# Designing a minibinder for the FliG N-terminal domain

The target is the flagellar motor switch protein FliG N-terminal domain-containing protein from an unclassified Rhodobacter.

Target sequence: MSIQYNAQKTELGLLNIFGLEATLRALSIPKIIEMLQQDPDLARECLALVAQQALSEKQADLLIKRIAPMPVDYLIELIQMHNEAVEEG

Starting binder: SSKSAREYLKEMIKLYLEFKREVRGDEDGKKYIEEFSKIIDEALDEVLRAPNPEERVKALEEALDRAEEIVKKYRKEKQ

The predicted pose of the binder on its target:
Amino acid sequence: MSIQYNAQKTELGLLNIFGLEATLRALSIPKIIEMLQQDPDLARECLALVAQQALSEKQADLLIKRIAPMPVDYLIELIQMHNEAVEEG
Amino acid sequence: SSKSAREYLKEMIKLYLEFKREVRGDEDGKKYIEEFSKIIDEALDEVLRAPNPEERVKALEEALDRAEEIVKKYRKEKQ
């Protein structure tokens, strides 16, 4: 249903305001997805490290705190949605 | 040295982002950015397959060394 898609699109917009796009630029998006699928704890730590290097301290803290409670499958879907938007642009 | 895998990864990402800024707008640097990105991807593959923490550290340490050589090659060409 389009309600779920719209909620995900809104969440992605918020994450990009917190710097998700800038964080993902430092790593290959297919690699991040593979890491989330194979070793989610390592993948989350990698994302946190990249965010801390790519963003201001405040932005990195907001982003890391926002994604920490997300189920891995949901986070993967958001990153895939971002990747599809980048490839269309 | 007794750096952790986390510390090597942090240093490598910091170097990559700094290098991207240094190379920005320089077409001669594009191949070096691509090589650096490939080093990161290969190191992460090795980390995912590593059987223990020591192999993770080794993979990332070697990747950082290779990445530093890429940066040095670029800088020598630009002198």

All structures and outcomes here are computed rather than measured, and real binding may differ.

## Helix 1 and the contacts around it

Problem: The reference, meaning the best design so far, is initially the starting binder. Its K10 lies against target L49. Should the change K10E be avoided?

Solution: Not necessarily; it is predicted to be neutral, so the reference stays. E10 still meets L49, and binder K14 now touches target Q53. The contact probably relies on the side chain's carbon stem more than its charge.

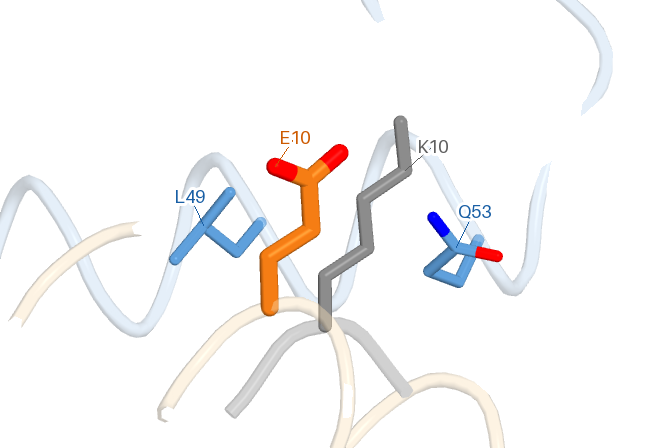
K10E beside target L49 and Q53, with the old side chain gray, the new one orange and target residues blue. Each close-up shows one of several predicted models, with close polar atoms joined by dashes; the discussion ignores those that don't recur across predictions.

Problem: Binder R6 forms a salt bridge with target E45 and touches L49, D41 grazes target S28 and K31, and R56 pairs with target D39. Rate R6M, D41S and R56P together as positive, negative or null for affinity.

Solution: Strongly negative, by prediction. The mutant has no reliable placement on the target. Both salt bridges become impossible and proline may disrupt helix 3, but the effects cannot be separated.

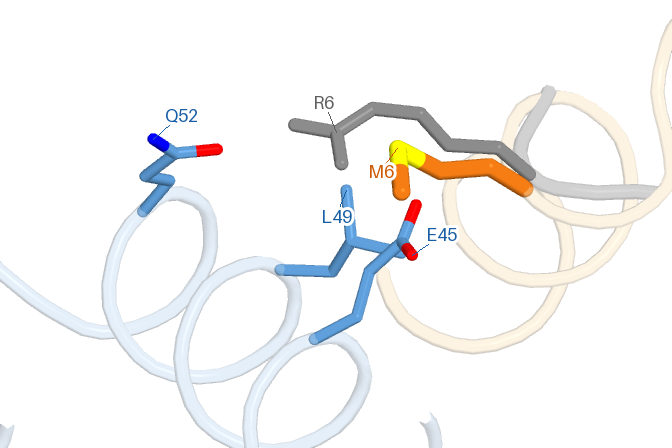
R6M, overlaid on the reference pose, with target E45, L49 and Q52.

Problem: Binder L48, in helix 2, rests on target E34 and M35. Would the L48F mutant bind less well than the reference?

Solution: Yes, it is expected to bind less well, and its position on the target is uncertain. A broad, rigid ring may fit poorly here.

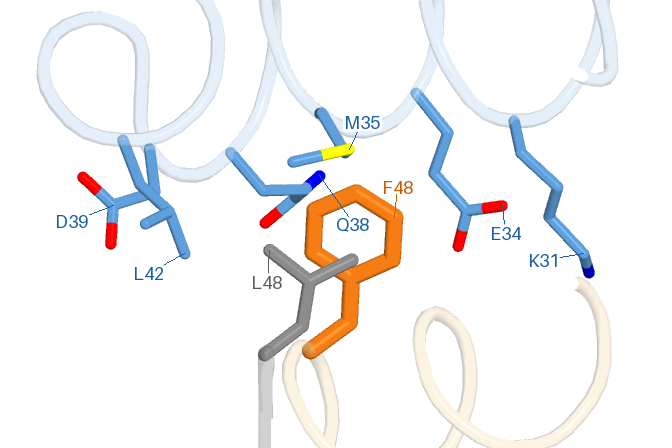
L48F with target K31, E34, M35, Q38, D39 and L42.

Problem: In binder helix 1, R6 pairs with target E45, R6 and K10 flank target L49, and K14 brushes target Q53. What do R6F, K10L and K14H together do to the interaction?

Solution: They loosen it greatly in the prediction, leaving no well-defined complex. Stripping so much positive charge from one helix may poorly suit the acidic target.

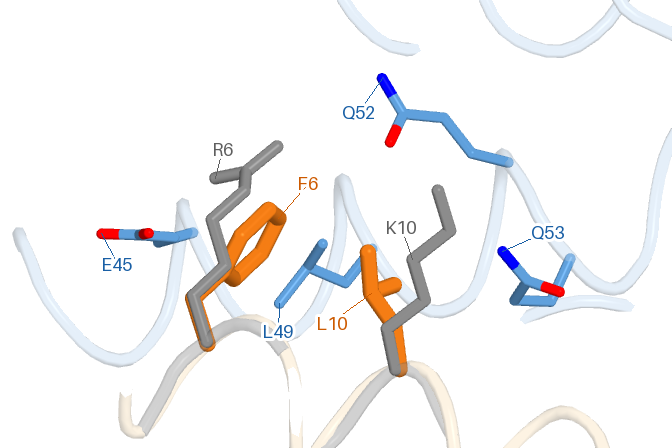
R6F and K10L, overlaid on the reference pose, with target E45, L49, Q52 and Q53.

Problem: Binder R6 meets target E45 and L49, K10 meets L49, and L48 meets E34 and M35. Should R6K with K10Y and L48Q be considered a gain-of-binding mutant?

Solution: No, it is computed to lose binding, and its docking is doubtful. Lysine preserves the charge at position 6, so a polar glutamine against M35 or a bulky tyrosine against L49 seems a likelier cause.

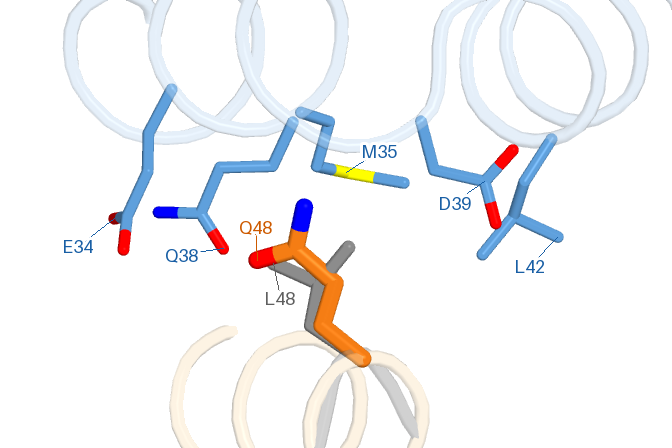
L48Q, overlaid on the reference pose, with target E34, M35, Q38, D39 and L42.

## Helix 2 and its neighbours

Problem: Binder I40 only just reaches L27, in a target loop. Should I40F be avoided?

Solution: No, it boosts predicted binding, and this mutant becomes the reference. F40 settles against L27, probably because the larger nonpolar side chain spans a gap that isoleucine leaves open.

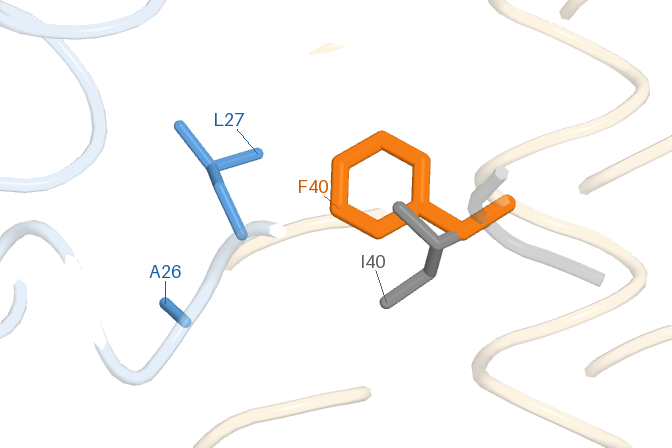
I40F with target A26 and L27.

Problem: Binder L9 sits against target C46 and L49, and F40 against target L27. Is L9I with F40Y positive, negative or null for affinity?

Solution: Most likely very negative, with no dependable pose predicted. Isoleucine branches nearer the backbone, and tyrosine brings a hydroxyl to a nonpolar contact. Either could spoil the fit.

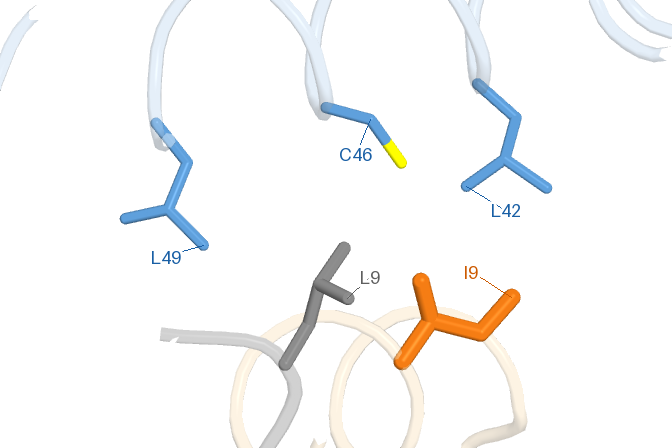
L9I with target L42, C46 and L49.

Problem: Binder K10 touches target L49 and makes a backbone hydrogen bond with Q53, while D41 now lies against target K31. Would K10Y with D41S bind less well than the reference?

Solution: Yes, far less well in the model, which cannot place it firmly. The ring may crowd L49, or serine may be too short and uncharged for K31. Each change has appeared in an earlier weakened mutant, but neither is tested alone.

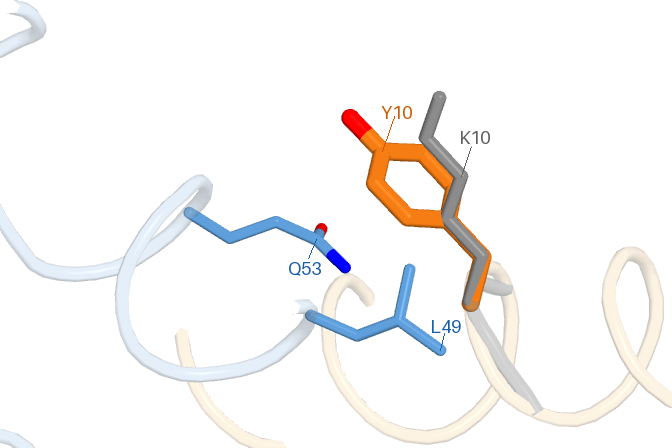
K10Y, overlaid on the reference pose, with target L49 and Q53.

Problem: Binder L17 contacts target Q53 and A54, and R56 forms a salt bridge with target D39. Say what L17E with R56N does to the interaction.

Solution: It is expected to loosen sharply, with no clear binding arrangement. Placing a charge on a largely nonpolar patch and removing the partner of D39 are both plausible causes.

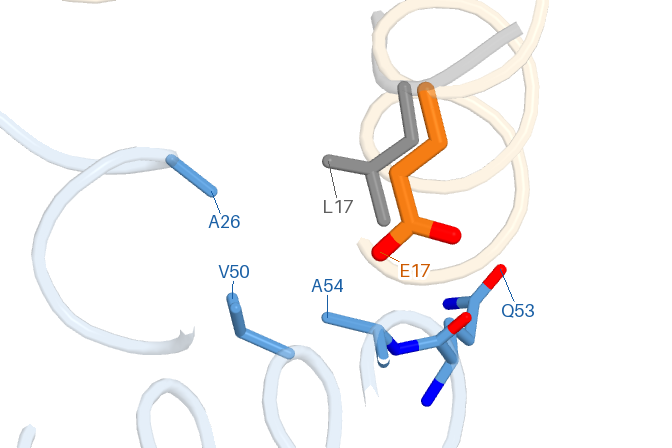
L17E, overlaid on the reference pose, with target A26, V50, Q53 and A54.

Problem: Binder D45 pairs with target K31 but lies near the like-charged E34. Binder L48 covers target M35, and R56 pairs with target D39. Do D45R, L48A and R56Q make a gain-of-binding mutant?

Solution: No, predicted binding falls steeply and the pose is unresolved. Any relief near E34 is probably outweighed by forfeiting both salt bridges and shrinking the side chain over M35.

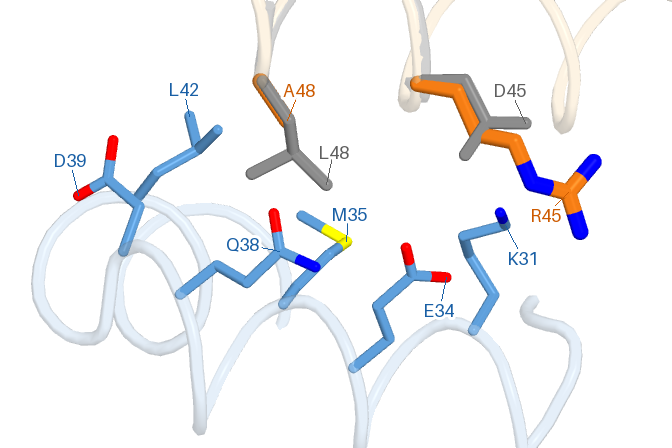
L48A and D45R, overlaid on the reference pose, with target K31, E34, M35, Q38, D39 and L42.

## Along helices 1 and 2

Problem: Binder L17 touches target Q53 and A54, whereas I33, in helix 2, has no lasting target contact. Should L17F with I33Y be avoided?

Solution: No, the pair improves modelled binding and is carried forward in a new reference. F17 keeps the old contacts and also reaches target A26 and V50, while binder D41 gains a salt bridge with target K31. The ring's wider coverage is a likely reason, though Y33, still without a steady contact, could act indirectly.

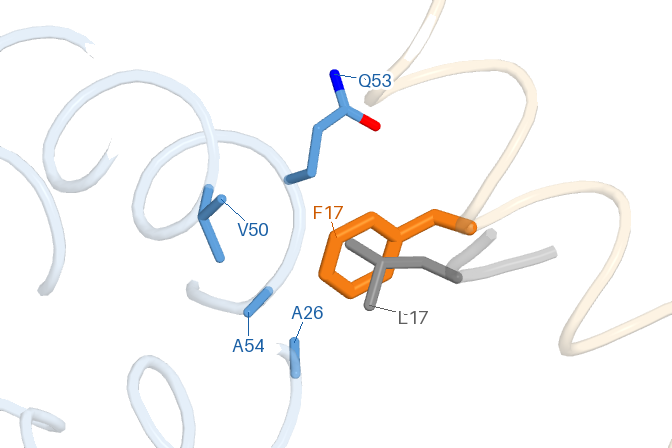
L17F with target A26, V50, Q53 and A54.

Problem: Binder K14 leans on target Q53, F17 spans target A26, V50, Q53 and A54, and D45 pairs with target K31. Rate the combination K14E, F17L and D45K for affinity.

Solution: Heavily negative, the prediction suggests, with no trustworthy pose. Earlier references have leucine at 17, so suspicion falls more on the charge reversals, especially a lysine facing K31.

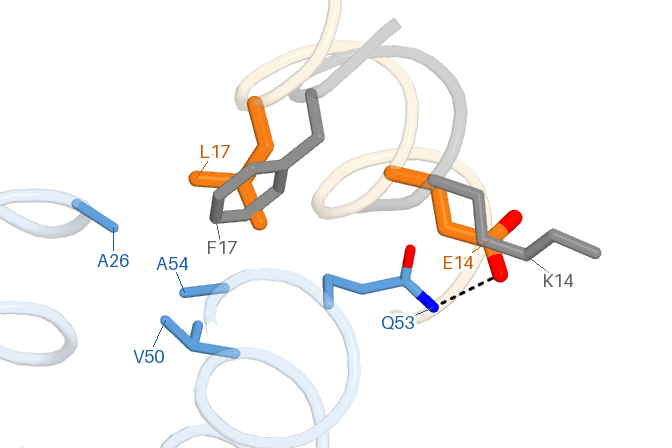
F17L and K14E with target A26, V50, Q53 and A54.

Problem: Binder R6 lies against target E45 and forms a salt bridge with it. Would R6T bind less well than the reference?

Solution: No, it is predicted to bind about as well, and the reference stands. T6 still touches E45, so the salt bridge appears dispensable.

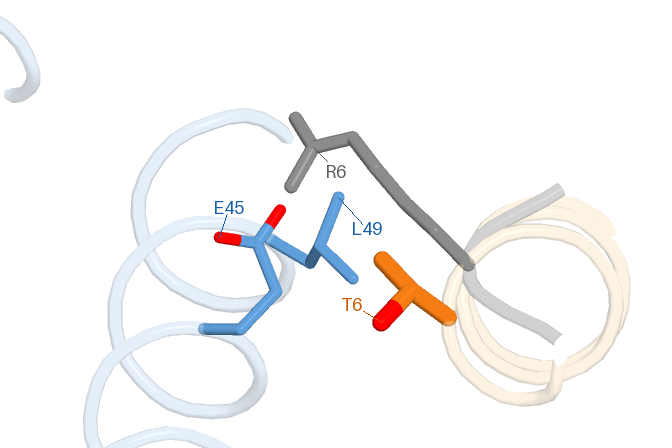
R6T with target E45 and L49.

Problem: Binder D41 forms a salt bridge with target K31. What does D41T do to the interaction?

Solution: It loosens the computed interaction. T41 holds no consistent contact with the target, presumably because it lacks an acidic group to attract K31.

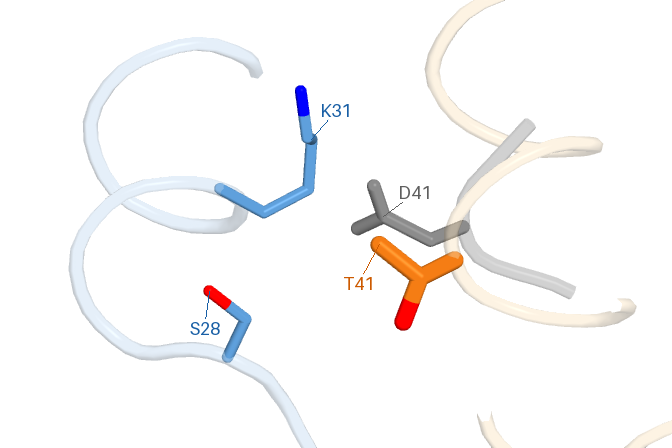
D41T with target S28 and K31.

Problem: Binder R6 pairs with target E45, K10 touches target L49, and L48 rests on target E34 and M35. Should R6T with K10Q and L48M be considered a gain-of-binding mutant?

Solution: Yes, it gains predicted binding and becomes the reference. T6 hydrogen-bonds to E45, Q10 stays on L49, and M48 meets target M35, Q38 and D39. Target K31 loses its salt bridge with binder D41 and its contact with binder L44. Flexible methionine may follow this surface better than leucine, but the credit cannot be assigned: only R6T has been tried alone, and it is neutral.

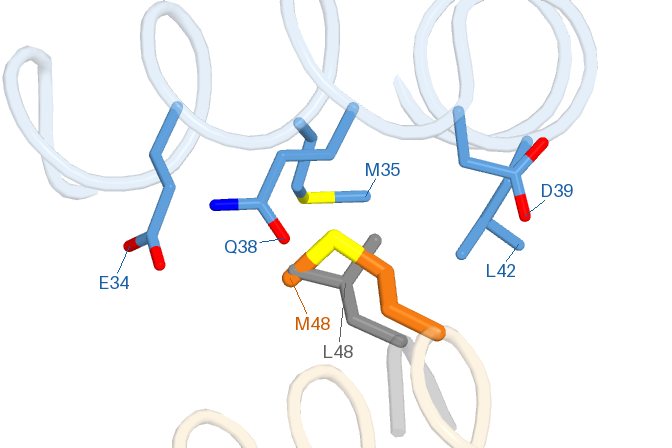
L48M with target E34, M35, Q38, D39 and L42.

Problem: Binder F17 covers target A26, V50, Q53 and A54, and D41 touches target K31. Should F17L with D41E be avoided?

Solution: Not necessarily; the expected effect is neutral, and the reference is kept. L17 touches only A26 and Q53, and E41 stays against K31. Binder L9 regains contact with target C46, and binder K20 hydrogen-bonds to the backbone of target R25. These additions may offset the smaller side chain at 17.

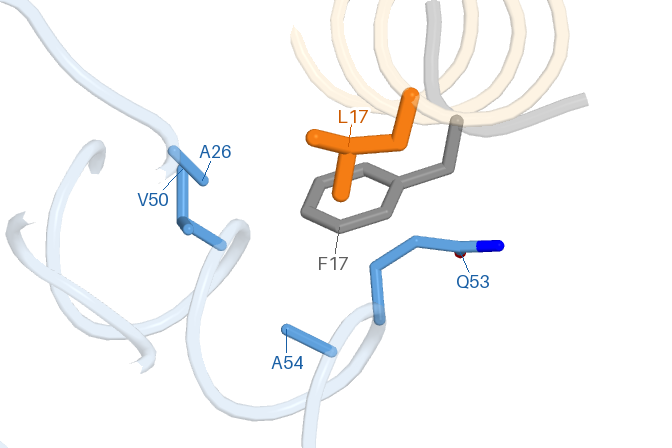
F17L with target A26, V50, Q53 and A54.

## The whole interface

The best design carries R6T, K10Q, L17F, I33Y, I40F and L48M. It is predicted to bind far better than the starting binder, with a confidently modelled interface.

Final binder: SSKSATEYLQEMIKLYFEFKREVRGDEDGKKYYEEFSKIFDEALDEVMRAPNPEERVKALEEALDRAEEIVKKYRKEKQ

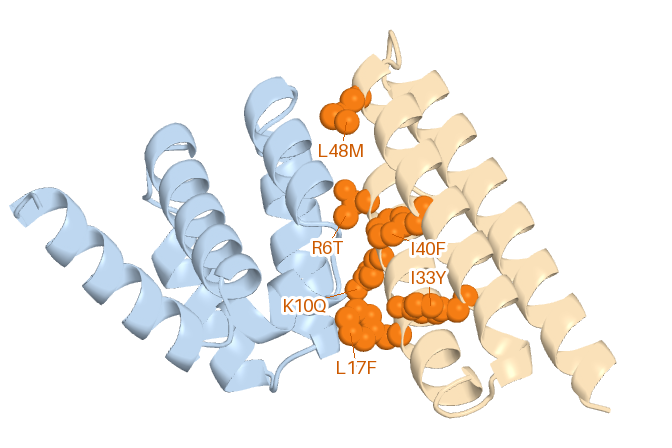
The final complex, with the target pale blue, the binder pale orange and the changed side chains as orange spheres.

On binder helix 1, the predictions favor nonpolar L9 and I13 against the target helix running from E45 to Q53. Position 17 suits phenylalanine, or possibly leucine, near target A26 and Q53. Position 6 accepts threonine or arginine beside target E45, and position 10 accepts glutamine, lysine or glutamate over target L49.

On helix 2, they favor L44 and a nonaromatic, nonpolar side chain at 48 over target M35, with acids at 41 and 45 facing target K31. Phenylalanine is preferred at 40, although its contact with target L27 is not evident in the final model. On helix 3, R56 keeps its salt bridge with target D39.

The clearest changes to avoid are L48F and D41T, each of which lowers predicted binding alone. Positive charge at 45, an acid at 17, tyrosine at 10 and replacement of R56 also look unfavorable, but only on the evidence of combined changes.